# Swapping side chains on a minibinder for an Aquificota FMN-binding protein

The starting design was a 64-residue minibinder that laid its strands and a loop against a pyridoxamine 5'-phosphate oxidase-related FMN-binding protein from Aquificota. Every structure and every effect on binding described here was computed, not measured.

Target sequence: MLNKNLMKLLNDLTPAVFATVDGDKPYLAFVSWLIAKDQNTLRVALSKNSKSVENVKNNPNVAISVFGPEIAATIYGKAEIIKNSIEDIPFGVSVLEVKVENVVDNLFPGATVKGTIPFEHTGNVQKALELDDKVLKALRS

Starting binder sequence: MLEIRYIVEVAYLDGRSEEVELNEEEYKEFMEELEEDENADFVYVIAKDVETNDELQQYIKFLR

A model of the two together, with the target as the first chain:
Amino acid sequence: MLNKNLMKLLNDLTPAVFATVDGDKPYLAFVSWLIAKDQNTLRVALSKNSKSVENVKNNPNVAISVFGPEIAATIYGKAEIIKNSIEDIPFGVSVLEVKVENVVDNLFPGATVKGTIPFEHTGNVQKALELDDKVLKALRS
Amino acid sequence: MLEIRYIVEVAYLDGRSEEVELNEEEYKEFMEELEEDENADFVYVIAKDVETNDELQQYIKFLR
């Protein structure tokens, strides 16, 4: 179950590392379209053509490594594709829902984390933010 | 040695979209065409290793 600090962090789009299983190998991807829907549920959006989405179809076991101010956590769960493509986005973006099974605190005494994974848009920032907003609305629906 | 396939999704200003799978030579030619196409709005590209299906690159490019 997600604690209050993770819920606050994940209330808006959060950059993270999304882990999926490729046969017997781990596969990691950087994602930025991630929120917590509630204390037991994450939602992540990825290209329908991504290897992460393909991996989830074959094995639902996933992990999310997330960072924030005084937060380093790994969230384990099972993923399901709940929407193959977001309707108001002109290319295939799938929505995955992750049922949280375990949350591991990765901080240890003597060190902390200062913030999220640094992330910024390049190129046409206004269009990128408009796309983010469409995805966020789909993740919250 | 390394064979790459490109999955390219294009959104157009009139609301159309298309998805094509291309080899490297076709991809270069297609991207050049899109740069000159005033109706092309943006593109989403995934490059994959043909043998492993690993993602080598992915990006969105706003053409306008």
């Amino acid at each position: 179950m997600l604690n209050k600090n993770l819920m606050k962090l994940l209330n808006d789009l959060t950059p993270a590392v999304f882990a999926t299983v490729d046969g017997d190998k781990p596969y990691l991807a950087f994602v930025s379209w991630l929120i917590a829907k509630d204390q037991n549920t994450l939602r992540v959006a990825l290209s329908k053509n991504s290897k992460s989405v393909e991996n989830v179809k074959n094995n639902p076991n996933v992990a999310i490594s997330v960072f924030g101010p005084e937060i380093a956590a790994t969230i384990y769960g099972k993923a399901e594709i709940i929407k193959n493509s977001i309707e108001d986005i002109p290319f295939g973006v799938s929505v995955l829902e992750v049922k949280v099974e375990n949350v591991v605190d990765n901080l240890f005494p003597g060190a902390t984390v200062k913030g999220t994974i640094p992330f910024e848009h390049t190129g046409n920032v206004q269009k990128a933010l408009e796309l983010d907003d469409k995805v966020l609305k789909a993740l919250r629906s | 040695m390394l064979e790459i396939r490109y999955i390219v999704e294009v959104a157009y200003l009139d609301g159309r979209s298309e998805e094509v799978e291309l080899n490297e030579e076709e991809y270069k030619e297609f991207m050049e065409e899109l740069e000159e196409d005033e109706n092309a709005d943006f593109v989403y590209v995934i490059a994959k290793d043909v043998e492993t299906n690993d993602e080598l690159q992915q990006y969105i490019k706003f053409l306008r």

The binder's F42, Y44 and I60 gathered around the target's F91, while its E9 reached from the target's N49 across to F91 and G92. On one side, the binder's loop at positions 52 to 55 met the target's K51 and E54. On the other, its D41 and F62 met the helix carrying the target's K127.

A script chose the swaps, and each design was compared with the baseline, the best design up to that point.

## Design 1: I to V at position 7, F to P at position 62

The binder's I7 rested on the target's N49, and its F62 on the target's N124, K127 and A128. Predicted binding was roughly preserved under these swaps, and the baseline stayed. The variant had no reliable pose, however, so the tie is weak evidence that either side chain was dispensable.

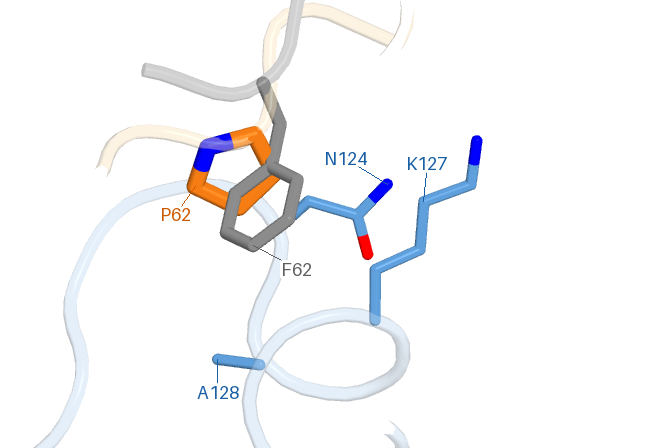
F to P at position 62 near the target's N124, K127 and A128, with the old side chain gray, the new one orange and target residues blue. Dashes in these pictures mark polar contacts in a single prediction; the text follows the consensus of the predictions, so the two can differ.

## Design 2: N to R at position 53, R to M at position 64

The binder's N53 hydrogen-bonded to the target's E54, while its R64 grazed the target's N124 and K127. In our computational screen, the pair was predicted to weaken binding. Arginine might have been expected to suit a nearby glutamate, but no trustworthy pose emerged, and either swap could have been responsible.

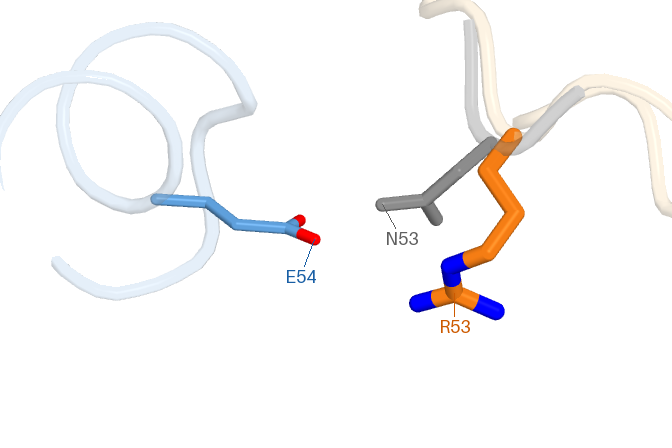
N to R at position 53, beside the target's E54.

## Design 3: E to I at position 9, D to E at position 54

The binder's E9 hydrogen-bonded to the target's N49 and G92 backbone and lay against F91. The binder's D54 formed a salt bridge with the target's K51, close to the like charge of D22. This variant was a worse predicted binder than the baseline, and its placement was uncertain. Isoleucine cannot make glutamate's side-chain hydrogen bonds, which may have contributed.

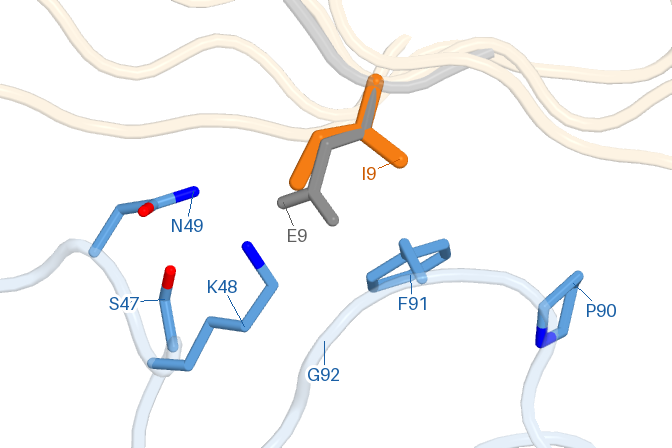
E to I at position 9, laid onto the earlier design's pose, near the target's N49, F91 and G92.

## Design 4: N to W at position 53

This swap alone replaced the binder asparagine that bonded to the target's E54. Modelled binding was impaired, and no dependable pose was found. Losing that bond or forcing a bulky ring into the loop could each explain the result.

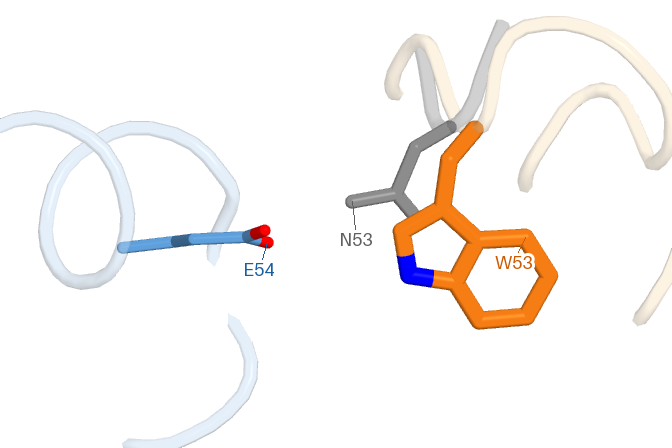
N to W at position 53, beside the target's E54.

## Design 5: E to K at position 9, A to N at position 11, I to V at position 46

The binder's E9 linked the target's N49, F91 and G92. Its A11 touched the target's P90, and its I46 the target's N49. The screen predicted weaker binding and left the pose unresolved. Reversing the charge at position 9, near the target's K48, was a plausible cause, though the swaps were not separated.

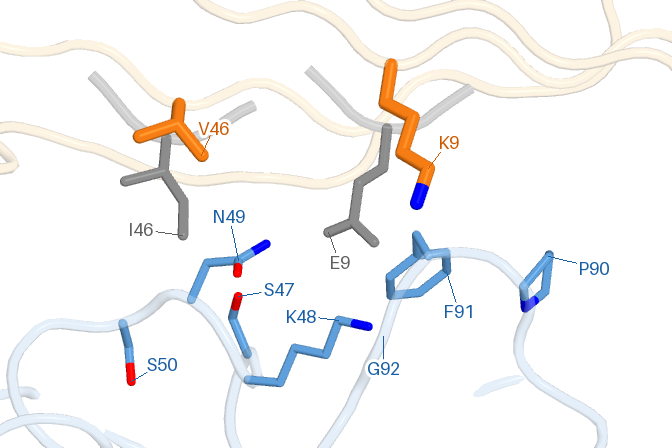
E to K at position 9 and I to V at position 46, near the target's K48, N49 and F91.

## Design 6: F to W at position 42, E to R at position 55

The binder's F42 sat against the target's P90 and F91. Its E55 lay along the target's S50 and K51 and bonded to the K51 backbone. The variant came out as a poorer predicted binder, without a convincing pose. Tryptophan may have been too large, or arginine unwelcome beside a lysine.

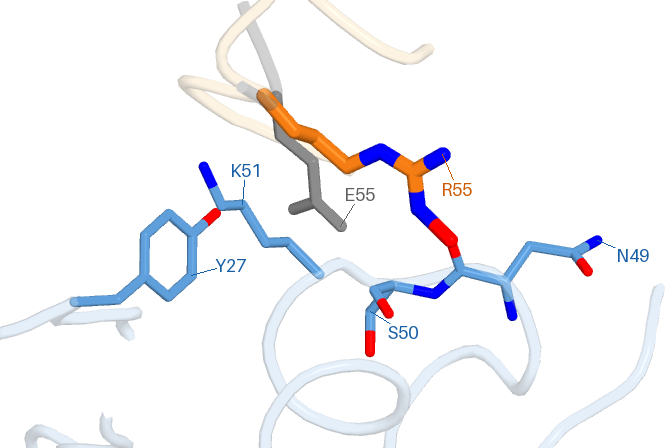
E to R at position 55, near the target's Y27, S50 and K51.

## Design 7: N to G at position 53, I to L at position 60

The binder's N53 bonded to the target's E54, and its I60 leaned on the target's F91. Predicted binding improved, and both swaps entered the baseline.

G53 only brushed the target's K51, and L60 made light contact with F91 and L131, so the contacts did not explain the gain. The bond to E54 was evidently expendable. Glycine may have let the loop bend more comfortably, but the leucine could also deserve the credit.

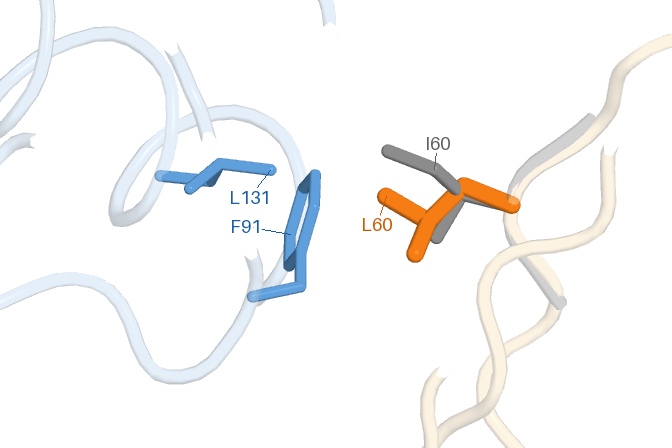
I to L at position 60, near the target's F91 and L131.

## Design 8: G to E at position 53

The binder's new G53 had only a glancing contact with the target's K51. This swap was predicted to weaken binding sharply, and the pose became uncertain. Glutamate could have been repelled by the target's E54. Since arginine and tryptophan had also appeared in poorer designs, a simpler inference was that this loop position disliked large side chains.

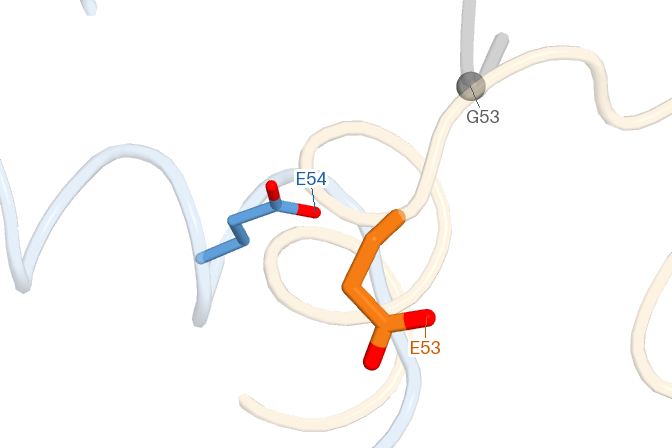
G to E at position 53, laid onto the earlier design's pose, beside the target's E54.

## Design 9: E to D at position 9, E to Y at position 19, F to M at position 62

In this baseline, the binder's E9 and E19 both formed salt bridges with the target's K48, and E9 still met F91 and G92. The binder's F62 covered the target's N124, K127 and A128. The variant was a far worse predicted binder, with no reliable pose. Shortening one acid and removing the other may have undone the pairing with K48, on top of any cost from losing the ring at position 62.

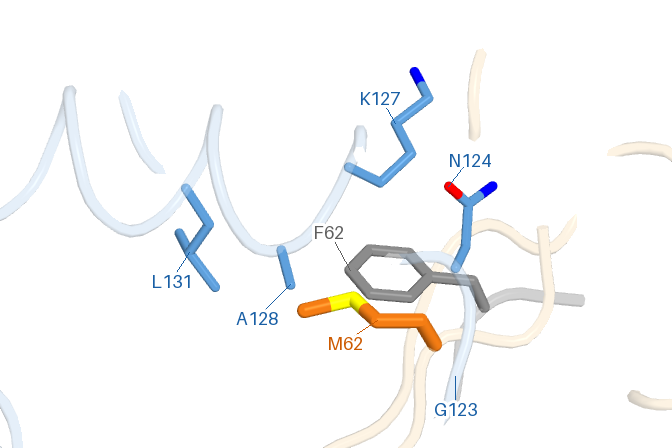
F to M at position 62, near the target's N124, K127, A128 and L131.

## Design 10: I to A at position 7, Y to F at position 44, D to Y at position 54

The binder's I7 touched the target's N49, its Y44 the target's S47 and F91, and its D54 paired with the target's K51 near D22. Computed binding was impaired.

F44 kept the tyrosine's contacts, but A7 had no lasting contact, and Y54 merely skimmed the target's D22, K25 and Y27. The binder's E55 gained a hydrogen bond to Y27, while its T52 lost a backbone bond to K51. The losses around N49 and K51 may have outweighed that gain.

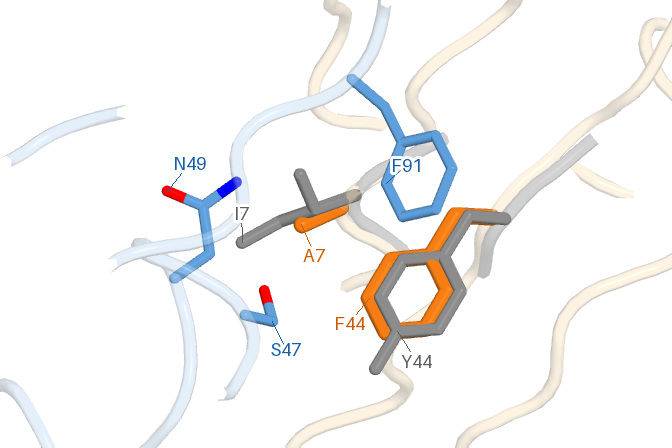
Y to F at position 44 and I to A at position 7, near the target's S47, N49 and F91.

## Design 11: D to N at position 41, L to E at position 60, R to L at position 64

The binder's D41 formed a salt bridge with the target's K127. Its L60 lightly touched the target's F91 and L131, and its R64 the target's N124 and K127. The screen predicted much weaker binding and could not place the binder with confidence. Removing a salt bridge and putting a charge beside hydrophobic residues were both plausible costs.

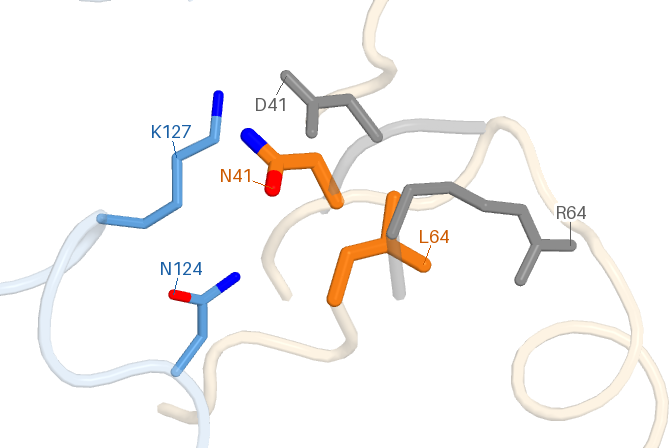
R to L at position 64 and D to N at position 41, near the target's N124 and K127.

## Design 12: Y to H at position 44

The binder's Y44 lay against the target's S47 and F91. The histidine variant was a far better predicted binder and became the baseline.

H44 kept the contact with F91 but left S47, and the binder's F62 now also reached the target's L131. Here a single swap earned the credit. Its smaller ring may have let the strands settle more snugly, something phenylalanine, closer to tyrosine in size, might not have allowed.

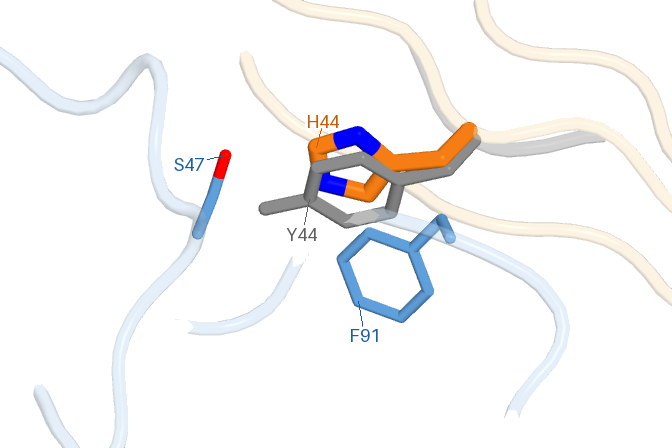
Y to H at position 44, near the target's S47 and F91.

## Design 13: S to T at position 17

The binder's S17 had originally bonded to the backbone of the target's P90, but by now had no steady contact. Predicted binding was essentially preserved, and the baseline kept its serine. Threonine made no steady contact either, which probably explains the indifference.

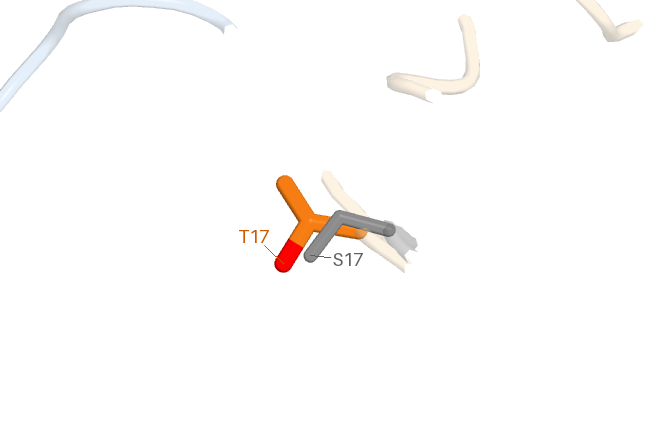
S to T at position 17, with no target residue close enough to be drawn.

## Design 14: I to E at position 7, E to D at position 9

The binder's I7 rested on the target's N49, while its E9 bonded to N49 and the G92 backbone and touched F91. Together, the swaps were predicted to weaken binding greatly, leaving no credible pose. Aspartate may have been too short to span those partners, although it was never tried alone.

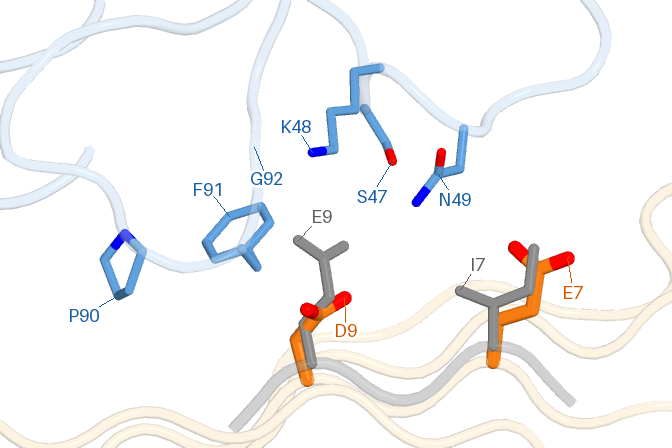
E to D at position 9 and I to E at position 7, near the target's N49, F91 and G92.

## Design 15: F to W at position 42, E to R at position 55, L to K at position 60

The binder's F42 met the target's P90 and F91, its E55 the target's S50 and K51, and its L60 the target's F91. This was a much worse predicted binder than the baseline, with an unsettled pose. It repeated the swaps of design 6 and added a charge beside F91, so crowding and poorly placed charge could both have mattered.

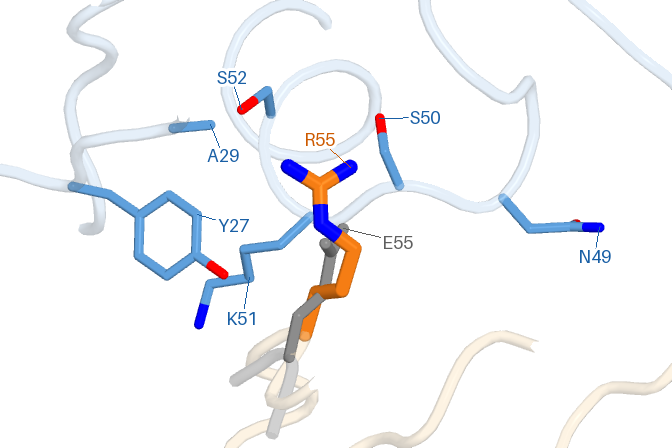
E to R at position 55, laid onto the earlier design's pose, near the target's Y27, S50 and K51.

## Design 16: K to Y at position 48

The binder's own K48 hydrogen-bonded to the backbone of the target's N49. Modelled binding was severely impaired by the swap. With no dependable pose, there were no contacts to show why tyrosine fared poorly in this sequence.

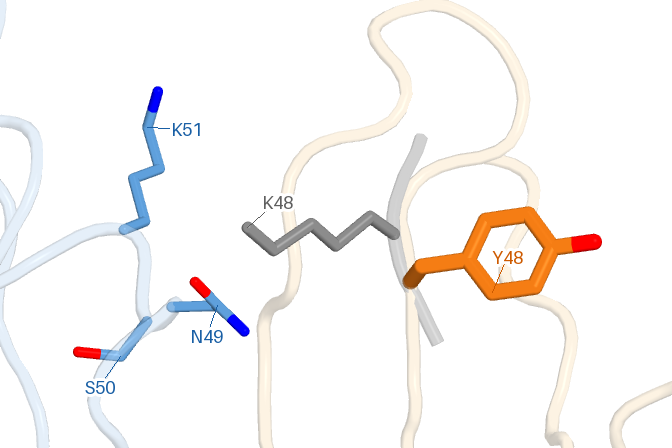
K to Y at binder position 48, near the target's N49, S50 and K51.

## Design 17: F to Y at position 42

The binder's F42 nestled against the target's P90 and F91. Adding a hydroxyl to that ring was predicted to weaken binding substantially.

Y42 kept both contacts, and the binder's K48 gained a salt bridge with the target's E54. However, the binder's E9 and E19 lost their hydrogen bonds to the target's N49, and its F62 slipped off L131. The hydroxyl may have nudged the whole binder out of place, suggesting a tight fit that tryptophan could also have disturbed.

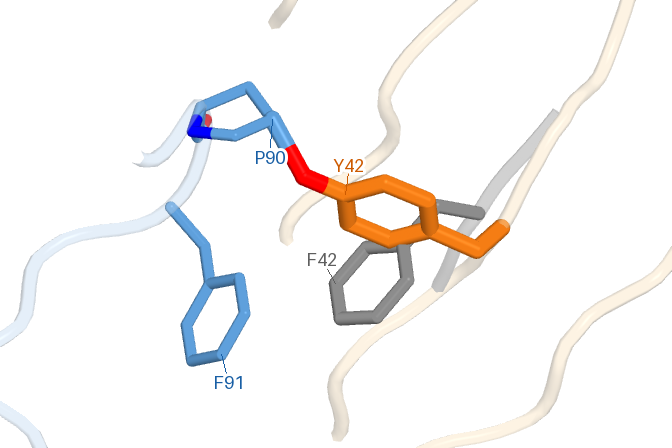
F to Y at position 42, near the target's P90 and F91.

## Design 18: K to Y at position 48, E to Q at position 55, Q to E at position 58

The binder's K48 bonded to the backbone of the target's N49, its E55 met the target's S50 and K51, and its Q58 grazed the target's S47. This variant was a better predicted binder than the baseline, and all three swaps were kept.

Y48 hydrogen-bonded to the backbones of the target's N49 and K51 and lay against K51. Q55 retained the contact and backbone bond with K51, while E58 still only grazed S47. The binder's I46 gained contact with the target's S50, and its G53 made a backbone bond to K51. Meanwhile, the binder's T52 lost its backbone bond to K51, and its D54 lost the salt bridge.

The same tyrosine had fared badly alone, so its effect depended on one or both companion swaps. Perhaps they let the loop rearrange around the ring.

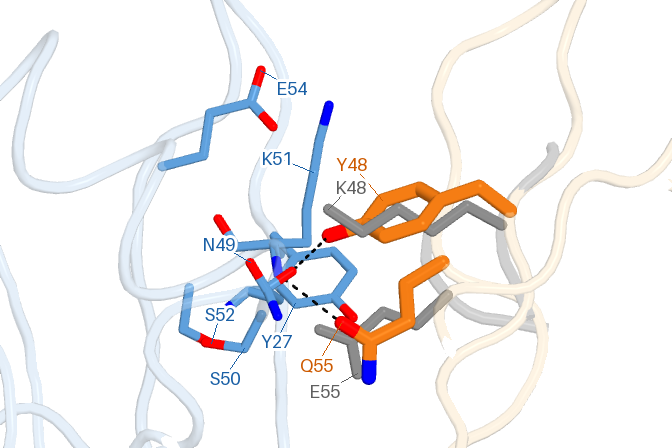
E to Q at position 55 and K to Y at position 48, near the target's N49, S50 and K51.

## The resulting design

Design 18 was the best overall, with a confidently modelled interface and far better predicted binding than the start. It carried H44, Y48, G53, Q55, E58 and L60.

Final binder sequence: MLEIRYIVEVAYLDGRSEEVELNEEEYKEFMEELEEDENADFVHVIAYDVETGDQLQEYLKFLR

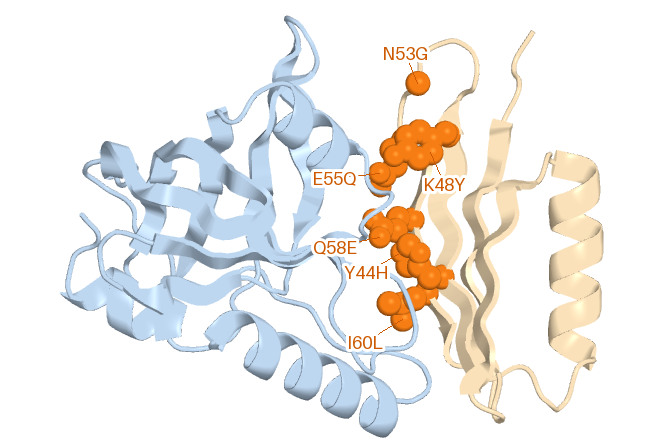
The final complex, with the target pale blue, the binder pale orange and side chains that differ from the start shown as orange spheres.

## What this target wants from a binder

Around the target's P90 and F91, the predictions favor closely fitted side chains: phenylalanine at binder position 42, histidine at 44 and a hydrophobic residue such as leucine at 60. Single swaps supported the first two most directly. A larger ring at 42 or a charge at 60 appeared only in designs with poorer predicted binding.

Facing the target's K48, N49 and G92, they favor keeping glutamates at binder positions 9 and 19, with isoleucines at 7 and 46 against N49. At the target's K127 helix, the best design kept D41 for a salt bridge and F62 for packing. These preferences are less certain, because those positions changed only in combinations.

Around the target's K51, the predictions favor backbone hydrogen bonds and a glycine at binder position 53, where large side chains are best avoided. They favor tyrosine at binder position 48 in the company of Q55 and E58, and count strongly against adding it alone.